Side-chain changes in a minibinder against a DUF6950 domain-containing protein

The binder covered a largely nonpolar surface of the target, a DUF6950 domain-containing protein from Alphaproteobacteria. This surface consisted mostly of strands and their connecting loops, with a helix at one edge and several lysines and arginines nearby. The binder was an 82-residue protein with three helices. All structures and binding effects described here were predicted by computation, and none was measured.

Target sequence: MAEISAALKQYLSSMSDRRWAPGAMDCGVFMADWVRMVCGRDPIADVRGTYDTERQFLRILRREGGFERSCAARLAAAGYVATETPAAGDLAIVLAPYAVRRAKLQRRPTGAICINERLRAVMTSDLGVVIAGNAALPLLGAFTHG

Starting binder sequence: MEDFDEEMEDYDEEERELVREILERLREDMEDILRKDGFSDEDIERAFIQDARFMLSFLKLAGPSYRKAVIKEIKDSFLGES

Computed backbone of the complex, before any changes:
């Protein structure tokens, strides 16, 4: 576990200057690059390099039944299984804020990497990688590599 | 905290007080958790600033008309009003 934590810190450090650019760096690519470091498999190999707009990204997700279903299927194909006890380096889907509508904060399912049981890292469109806890990012599901 | 005073210049006194309370709690939680995981003080500060700017970006989107309500929603969520 110490090796995974050190690798994760290095990965997150390498991401500190990355900016959101669909197909090059988005929440899908953020998760997939880490999965490739963990197990050597690229869960988005078939679509990597095939899109460069948010509209194209959303069309892929729509075709696959939405973000949650797409992530679960692709992670399973890479050897991940669901977990109730996320740990450092595990993957998560969280309900992250992305907009405000009148007086209400709007949230959507978003890919994340677990720092530990309480904190997750998410790639955001405006600010790069943000680290936040369970209250700010309610957990929808988590996956560990078995 | 002083890093964000300019970004909140047009907030009223209640809004500023609520945001400062949230930011103080956020910093305390980040430091406690990340230091135990071996993150440096520099990394912890960077993470806190990014998390704070993320939250403030939604208050900016809310605008003067709705900002106070969004601040209260965030406070209720973060300060254990679950």
């Amino acid at each position: 576990m110490a090796e995974i934590s050190a690798a994760l810190k290095q990965y997150l450090s390498s991401m500190s200057d990355r900016r959101w650019a669909p197909g090059a760096m988005d929440c899908g690519v953020f998760m997939a690059d880490w999965v490739r470091m963990v197990c050597g498999r690229d869960p988005i190999a078939d679509v990597r390099g095939t899109y460069d707009t948010e509209r194209q990204f959303l069309r892929i997700l729509r075709r696959e039944g939405g973000f949650e279903r797409s992530c679960a299927a692709r992670l399973a194909a890479a050897g991940y299984v669901a977990t109730e006890t996320p740990a450092a380096g595990d993957l998560a889907i969280v309900l992250a804020p992305y907009a405000v509508r009148r007086a209400k904060l709007q949230r959507r399912p978003t890919g994340a990497i677990c720092i530990n049981e309480r904190l997750r890292a998410v790639m955001t469109s405006d600010l790069g990688v943000v680290i936040a806890g369970n209250a700010a990012l309610p957990l929808l599901g988590a996956f560990t590599h078995g | 905290m002083e890093d964000f005073d300019e970004e909140m210049e047009d907030y009223d006194e209640e809004e500023r007080e609520l945001v400062r309370e949230i930011l103080e709690r956020l910093r305390e939680d980040m430091e406690d958790i990340l230091r135990k995981d071996g993150f440096s003080d520099e990394d912890i500060e960077r993470a806190f600033i990014q998390d704070a700017r993320f939250m403030l970006s939604f208050l900016k989107l809310a605008g003067p008309s709705y900002r106070k309500a969004v601040i209260k929603e965030i406070k209720d969520s973060f300060l254990g009003e679950s």

In the starting model, binder helix 1 and the following loop lay against target K9, I115, N116, R118, L119 and I131. Helix 2 covered target P97 to V100, T124, L127 and V130, and helix 3 reached target R102, A103, L105 and A136. Each mutant was compared with the baseline, the best design up to that point. All changes were made in the binder.

Predicted binding was improved by D51E/I74F/E81D. In helix 2, the longer glutamate at position 51 met target A132, whereas the aspartate had rested on V130. In helix 3, I74 had made no lasting contact, but F74 reached target L105. Residue 81 stayed clear of the target. The added nonpolar contact of the ring was a plausible source of the gain, although the changes were not separated. This mutant became the baseline.

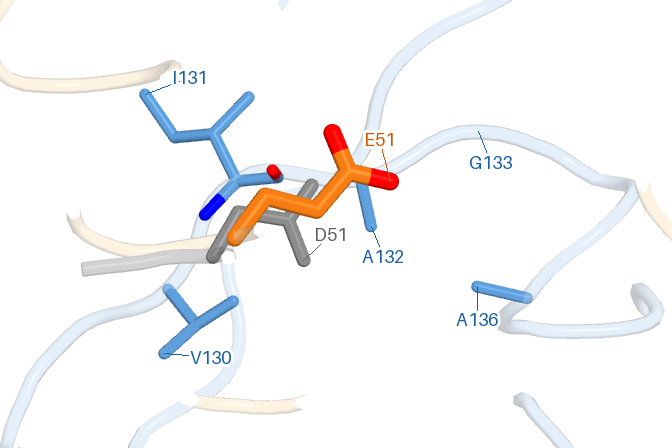
D51E beside target V130, I131, A132, G133 and A136, with the old side chain in gray, the new one in orange and target residues in blue. Throughout, dashed lines are the polar contacts of just the one model drawn; the text follows the consensus of the predictions, so the two can differ.

I33V/A47S/L61T came out behind in the prediction. In helix 1, V33 kept target L119 but lost R118, and binder M30 also lost L119. T61 only grazed target V100, on which the leucine had rested, while residue 47 remained at the fringe of target I131. Shortening two nonpolar side chains probably left the interface less well filled.

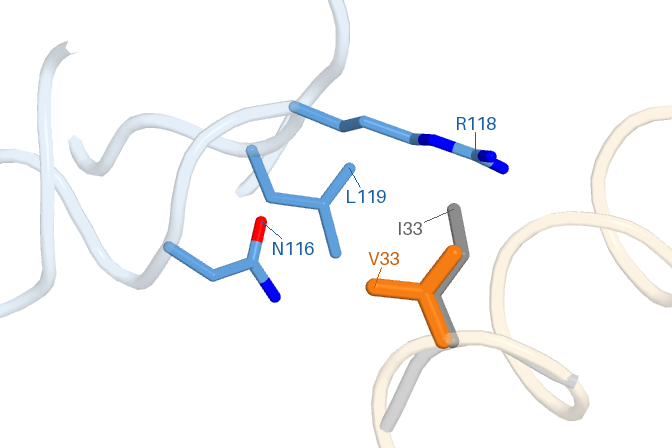
I33V with target N116, R118 and L119.

E51A/A62V/E73Y was predicted to be strongly deleterious. The mutant could not be placed reliably on the target, so its contacts were unknown. In the baseline, E51 had met target A132, A62 had lain at the edge of V100, and E73 had leaned on L105 and hydrogen-bonded to its backbone. Loss of that bond was one possible cause.

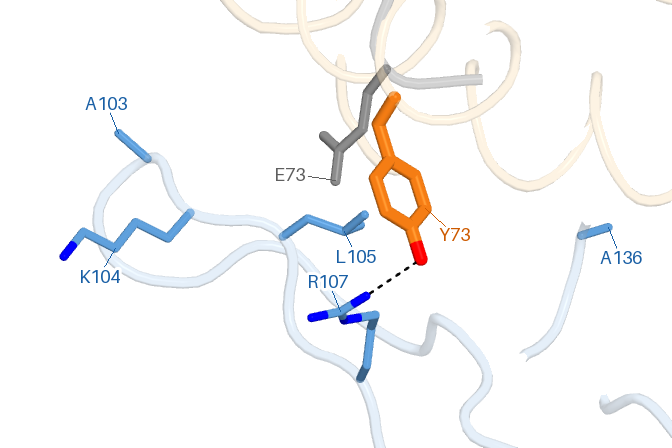
E73Y with target A103, K104, L105, R107 and A136.

S57Y/E73V/S77Q fell far behind in the prediction, also without a dependable bound structure. The two serines had made only glancing contacts, S57 with target L127 and S77 with target R107 and A135. Larger residues may have crowded these sites, and valine could not supply the side-chain hydrogen bond of E73.

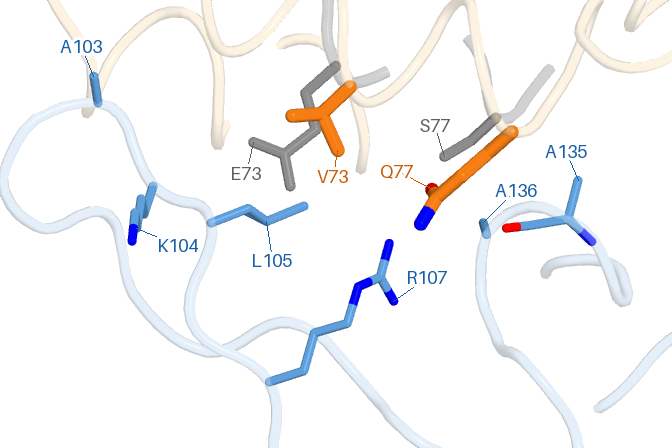
S77Q and E73V with target A103, K104, L105, R107, A135 and A136.

The single change G80K was expected to help binding. Neither residue held a contact with the target. Nearby, binder D81 gained target A135 and binder F78 lost target A136, which did not clearly explain the result. Lysine favors a helix more than glycine does and may have steadied the end of helix 3. K80 was carried forward.

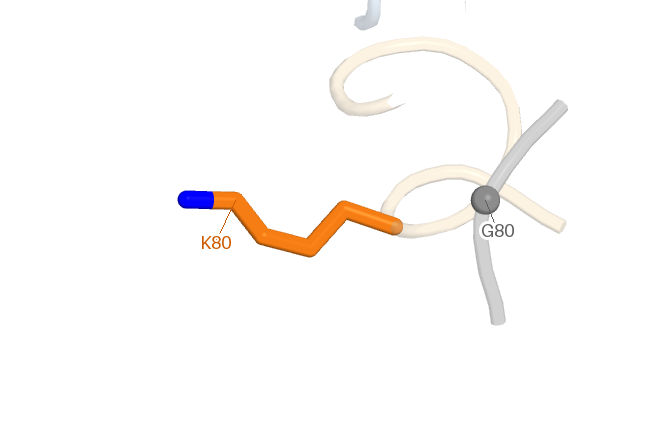
G80K, with the old binder laid onto the new pose and no target residue close enough to be drawn.

D29L/F39Y/Y66E was predicted to be beneficial. Y66 had lain against target R102 and A103, whereas E66 kept A103 and hydrogen-bonded to its backbone. An acid may also have suited this arginine-bearing loop. L29 brushed target R118, which D29 had not engaged, and Y39 retained target K9 and I115. Helix 2 contacts shifted too: F54 traded target P97 for L137, F58 traded Y98 and A99 for A136, and L61 gained Y98. No change could be credited alone, and all three entered the baseline.

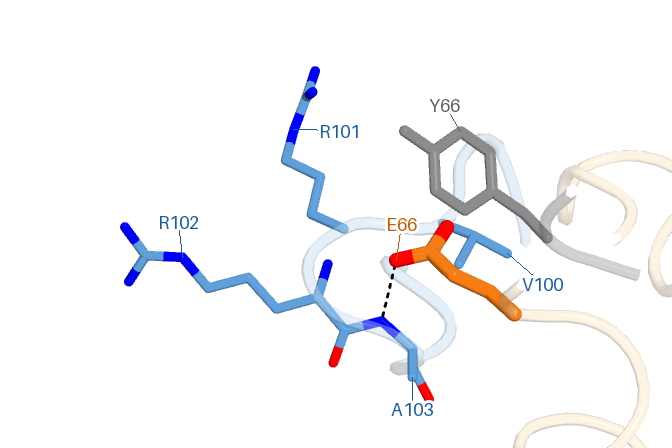
Y66E with target V100, R101, R102 and A103.

With I33V/D37L/Q50A, predicted binding was reduced. D37 had formed a backbone hydrogen bond with target K9 and another hydrogen bond with N116, and Q50 had bonded to the backbone of target L127. Their nonpolar replacements made only faint contacts, while V33 kept target R118 and L119. The lost bonds probably outweighed gains that included a salt bridge between binder D32 and target R118.

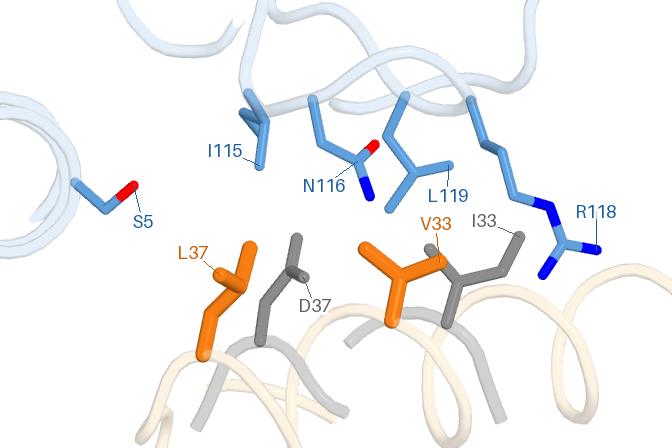
I33V and D37L with target S5, I115, N116, R118 and L119.

V70I/E73Y/F74L was expected to hurt binding severely, and no credible complex emerged. In the baseline, V70 sat against target V100, A103 and L105, E73 now formed a salt bridge with target K104, and F74 covered target A135 and A136. The mutant removed that charge pair and reshaped the nonpolar residues on either side, any of which could have unseated helix 3.

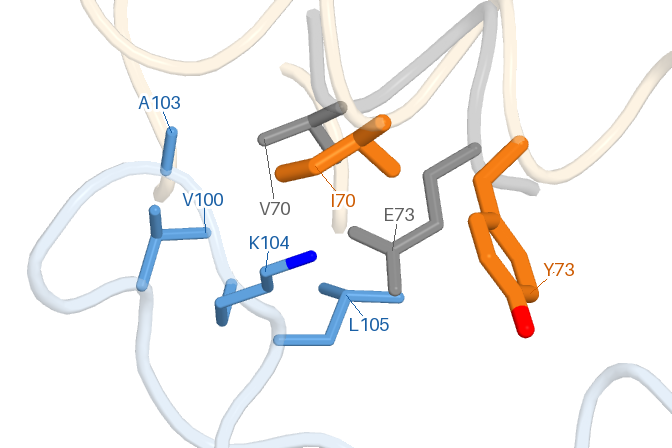
V70I and E73Y, with the mutant laid onto the earlier design's pose, beside target V100, A103, K104 and L105.

I33V/F54Y/S77G was predicted to be deleterious. Y54 hydrogen-bonded to the backbone of target P97 and kept T124, L127 and V130, but lost L137. Residues 33 and 77 kept their partners, while binder R53, F58 and L61 each lost one. The new bond may not have repaid placing a hydroxyl in a mostly nonpolar site, and glycine could have loosened helix 3.

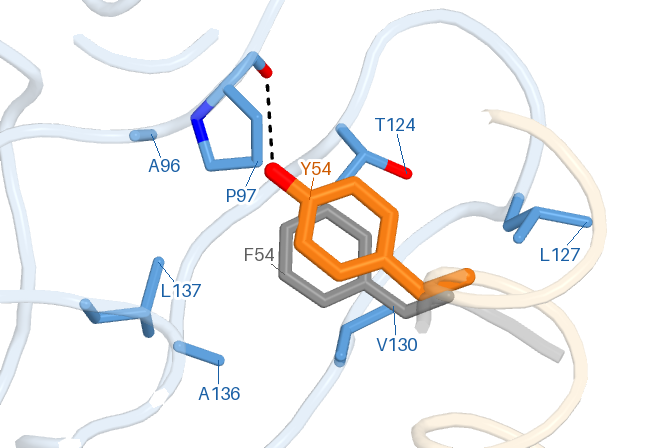
F54Y with target A96, P97, T124, L127, V130, A136 and L137.

Predicted binding was sharply reduced by S57R/F58A/A62L, which had no reliable position on the target. F58 had spanned target P97, L105 and A136, a space that alanine was presumably too small to fill. Added bulk at position 57, near target L127, or at position 62, against target V100, may have contributed.

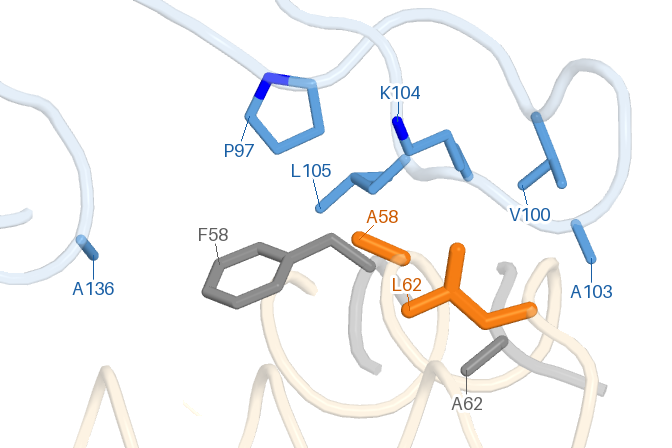
F58A and A62L with target P97, V100, A103, K104, L105 and A136.

F58L/V70T/F78S came out far behind in the prediction. L58 kept target P97 and L105 but no longer reached A136. T70, similar in size to valine but polar, lost the contacts with target V100, A103 and L105. S78 only skimmed target A135, which the phenylalanine had covered. Together these changes appeared to strip nonpolar contact from helices 2 and 3.

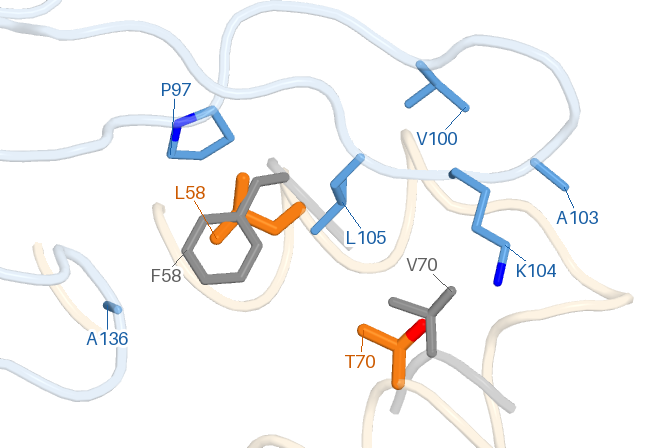
F58L and V70T with target P97, V100, A103, K104, L105 and A136.

D32E/D37R/Y39F was expected to hurt binding badly. R37 lost both hydrogen bonds of the aspartate and lay loosely beside target I115 and N116. Its positive charge may also have been unwelcome near target K9. F39 kept K9 but lost I115, and residue 32 stayed off the target. The bond from binder Q50 to target L127 disappeared as well.

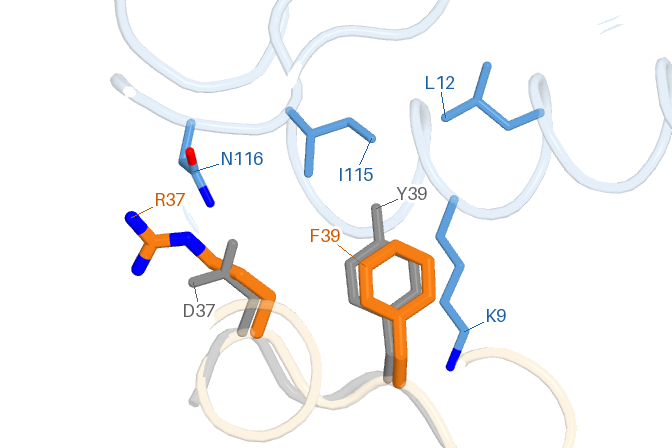
D37R and Y39F with target K9, L12, I115 and N116.

For D37S/L61K/S77E, predicted binding was reduced. Two salt bridges appeared, from K61 to target D126 and from E77 to target R107. However, K61 gave up the leucine's contacts with target P97, Y98 and A99, and S37 kept the bond to target N116 but not that to K9. Surface charge pairs compete with water and probably could not offset these losses.

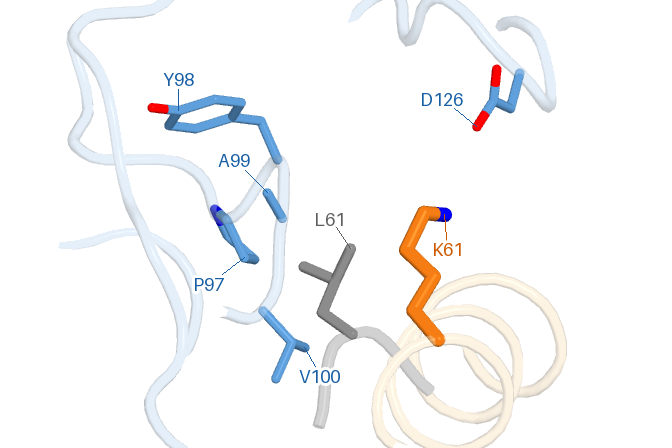
L61K with target P97, Y98, A99, V100 and D126.

F54Y alone came out behind in the prediction. The tyrosine met the same target residues as the phenylalanine, T124, L127, V130 and L137, this time without a bond to P97. Binder Q50 lost its hydrogen bond to the target L127 backbone. The hydroxyl was thus enough to incur a predicted cost, perhaps because it fitted poorly among nonpolar neighbors.

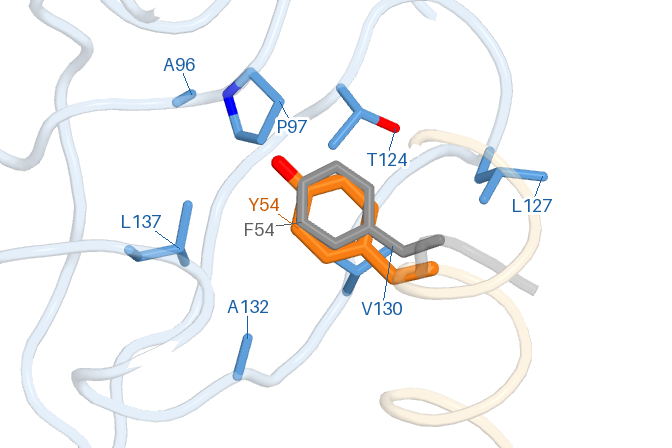
F54Y with target A96, P97, T124, L127, V130, A132 and L137.

F78W was predicted to be roughly neutral. The larger ring reached target P97, L105 and A136 in place of A135. Binder F58 lost A136 and gained Y98 and A99, and the contacts of F54 and L61 also shifted. The tryptophan seemed to redistribute contact without a net benefit, and the baseline kept F78.

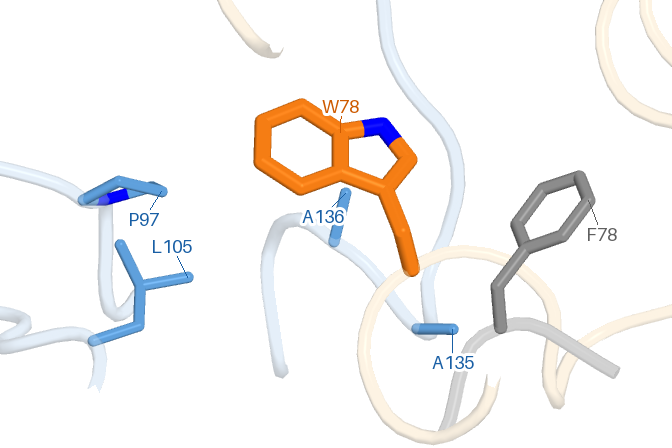
F78W, with the old binder laid onto the new pose, beside target P97, L105, A135 and A136.

I33V/A47M/A62V was predicted to be highly deleterious. V33 and V62 kept their target partners, and M47 sat more fully against target I131 than alanine had. Elsewhere, binder M30 lost target L119, and F54 and F58 shifted toward target P97 to A99, away from L137 and A136. Similar shifts had accompanied the neutral F78W, so the contacts did not explain the size of the drop.

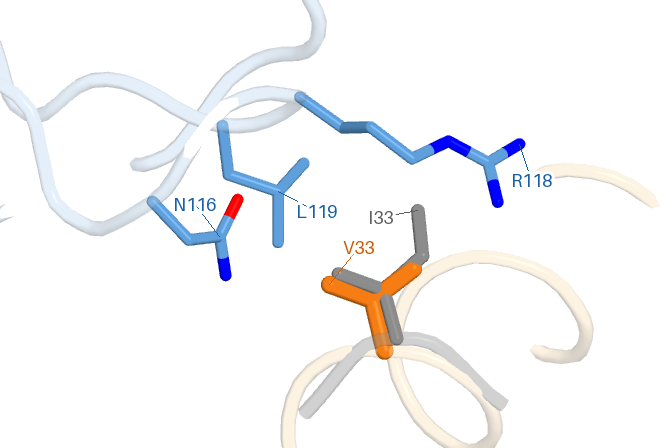
I33V beside target N116, R118 and L119.

I33M/Q50Y/E73W lagged far behind in the prediction and gave no trustworthy binding arrangement. It replaced the contact of I33 with target R118 and L119, the bond from Q50 to target L127 and the salt bridge from E73 to target K104. Bulky rings may have fitted poorly at the two polar positions. Every mutant lacking E73 had lost its defined placement, although each carried other changes.

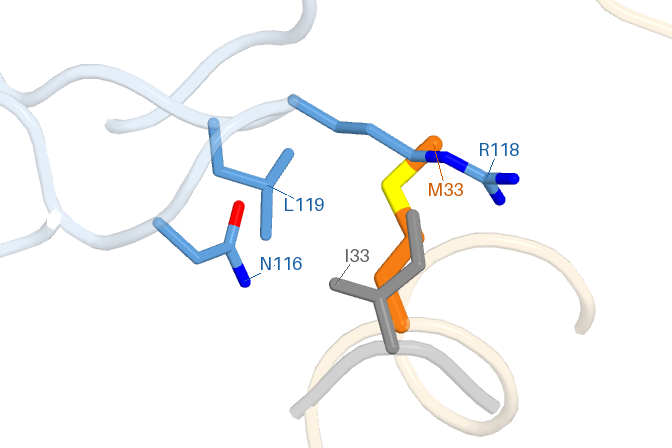
I33M with target N116, R118 and L119.

F58T on its own was expected to hurt binding. Threonine still met target P97 and L105 but, like leucine, did not reach A136. In helix 3, V70 lost target A103, E73 lost its salt bridge with K104, and F74 exchanged A135 for L105. The large ring at position 58 therefore seemed both to fill its own site and to help position the neighboring helix.

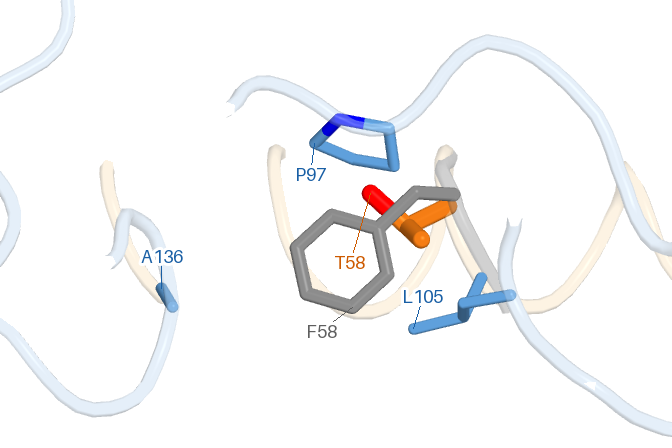
F58T with target P97, L105 and A136.

The best design overall was the baseline established by D29L/F39Y/Y66E, which also carried D51E/I74F/E81D and G80K. Its predicted binding was greatly improved over the start, and its interface was modelled with confidence.

Final binder sequence: MEDFDEEMEDYDEEERELVREILERLRELMEDILRKDGYSDEDIERAFIQEARFMLSFLKLAGPSERKAVIKEFKDSFLKDS

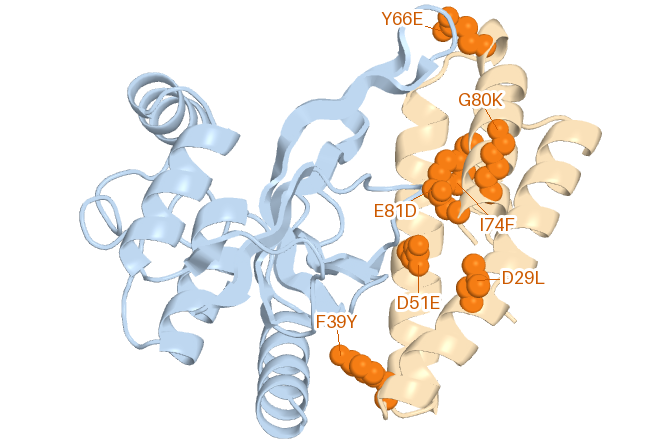
The whole final complex, with the target in pale blue, the binder in pale orange and side chains that differ from the start as orange spheres.

For this target, the predictions favored a nonpolar center with phenylalanine at binder positions 54 and 58, the former against target T124, L127, V130 and L137 and the latter against P97, L105 and A136. Single changes supported both choices, as they did lysine over glycine at position 80, outside the interface. Around this center, the favored design placed L61, a small A62 and V70 along target P97 to L105. It had aromatic rings at positions 74 and 78 near target A135 and A136, with tryptophan tolerated at 78. Binder M30, I33 and L34 covered target L119, and Y39 met target K9 and I115.

At the edges, the predictions favored polar side chains with specific partners: binder D37 with target K9 and N116, Q50 with the L127 backbone, E66 with the A103 backbone and E73 with K104. They disfavored a hydroxyl on the ring at position 54 and a small polar residue at 58. With less certainty, because the changes came in groups, they also disfavored replacing D37, Q50 or E73, shortening I33, enlarging S57 or A62, and making L61 or V70 polar, even where new salt bridges formed.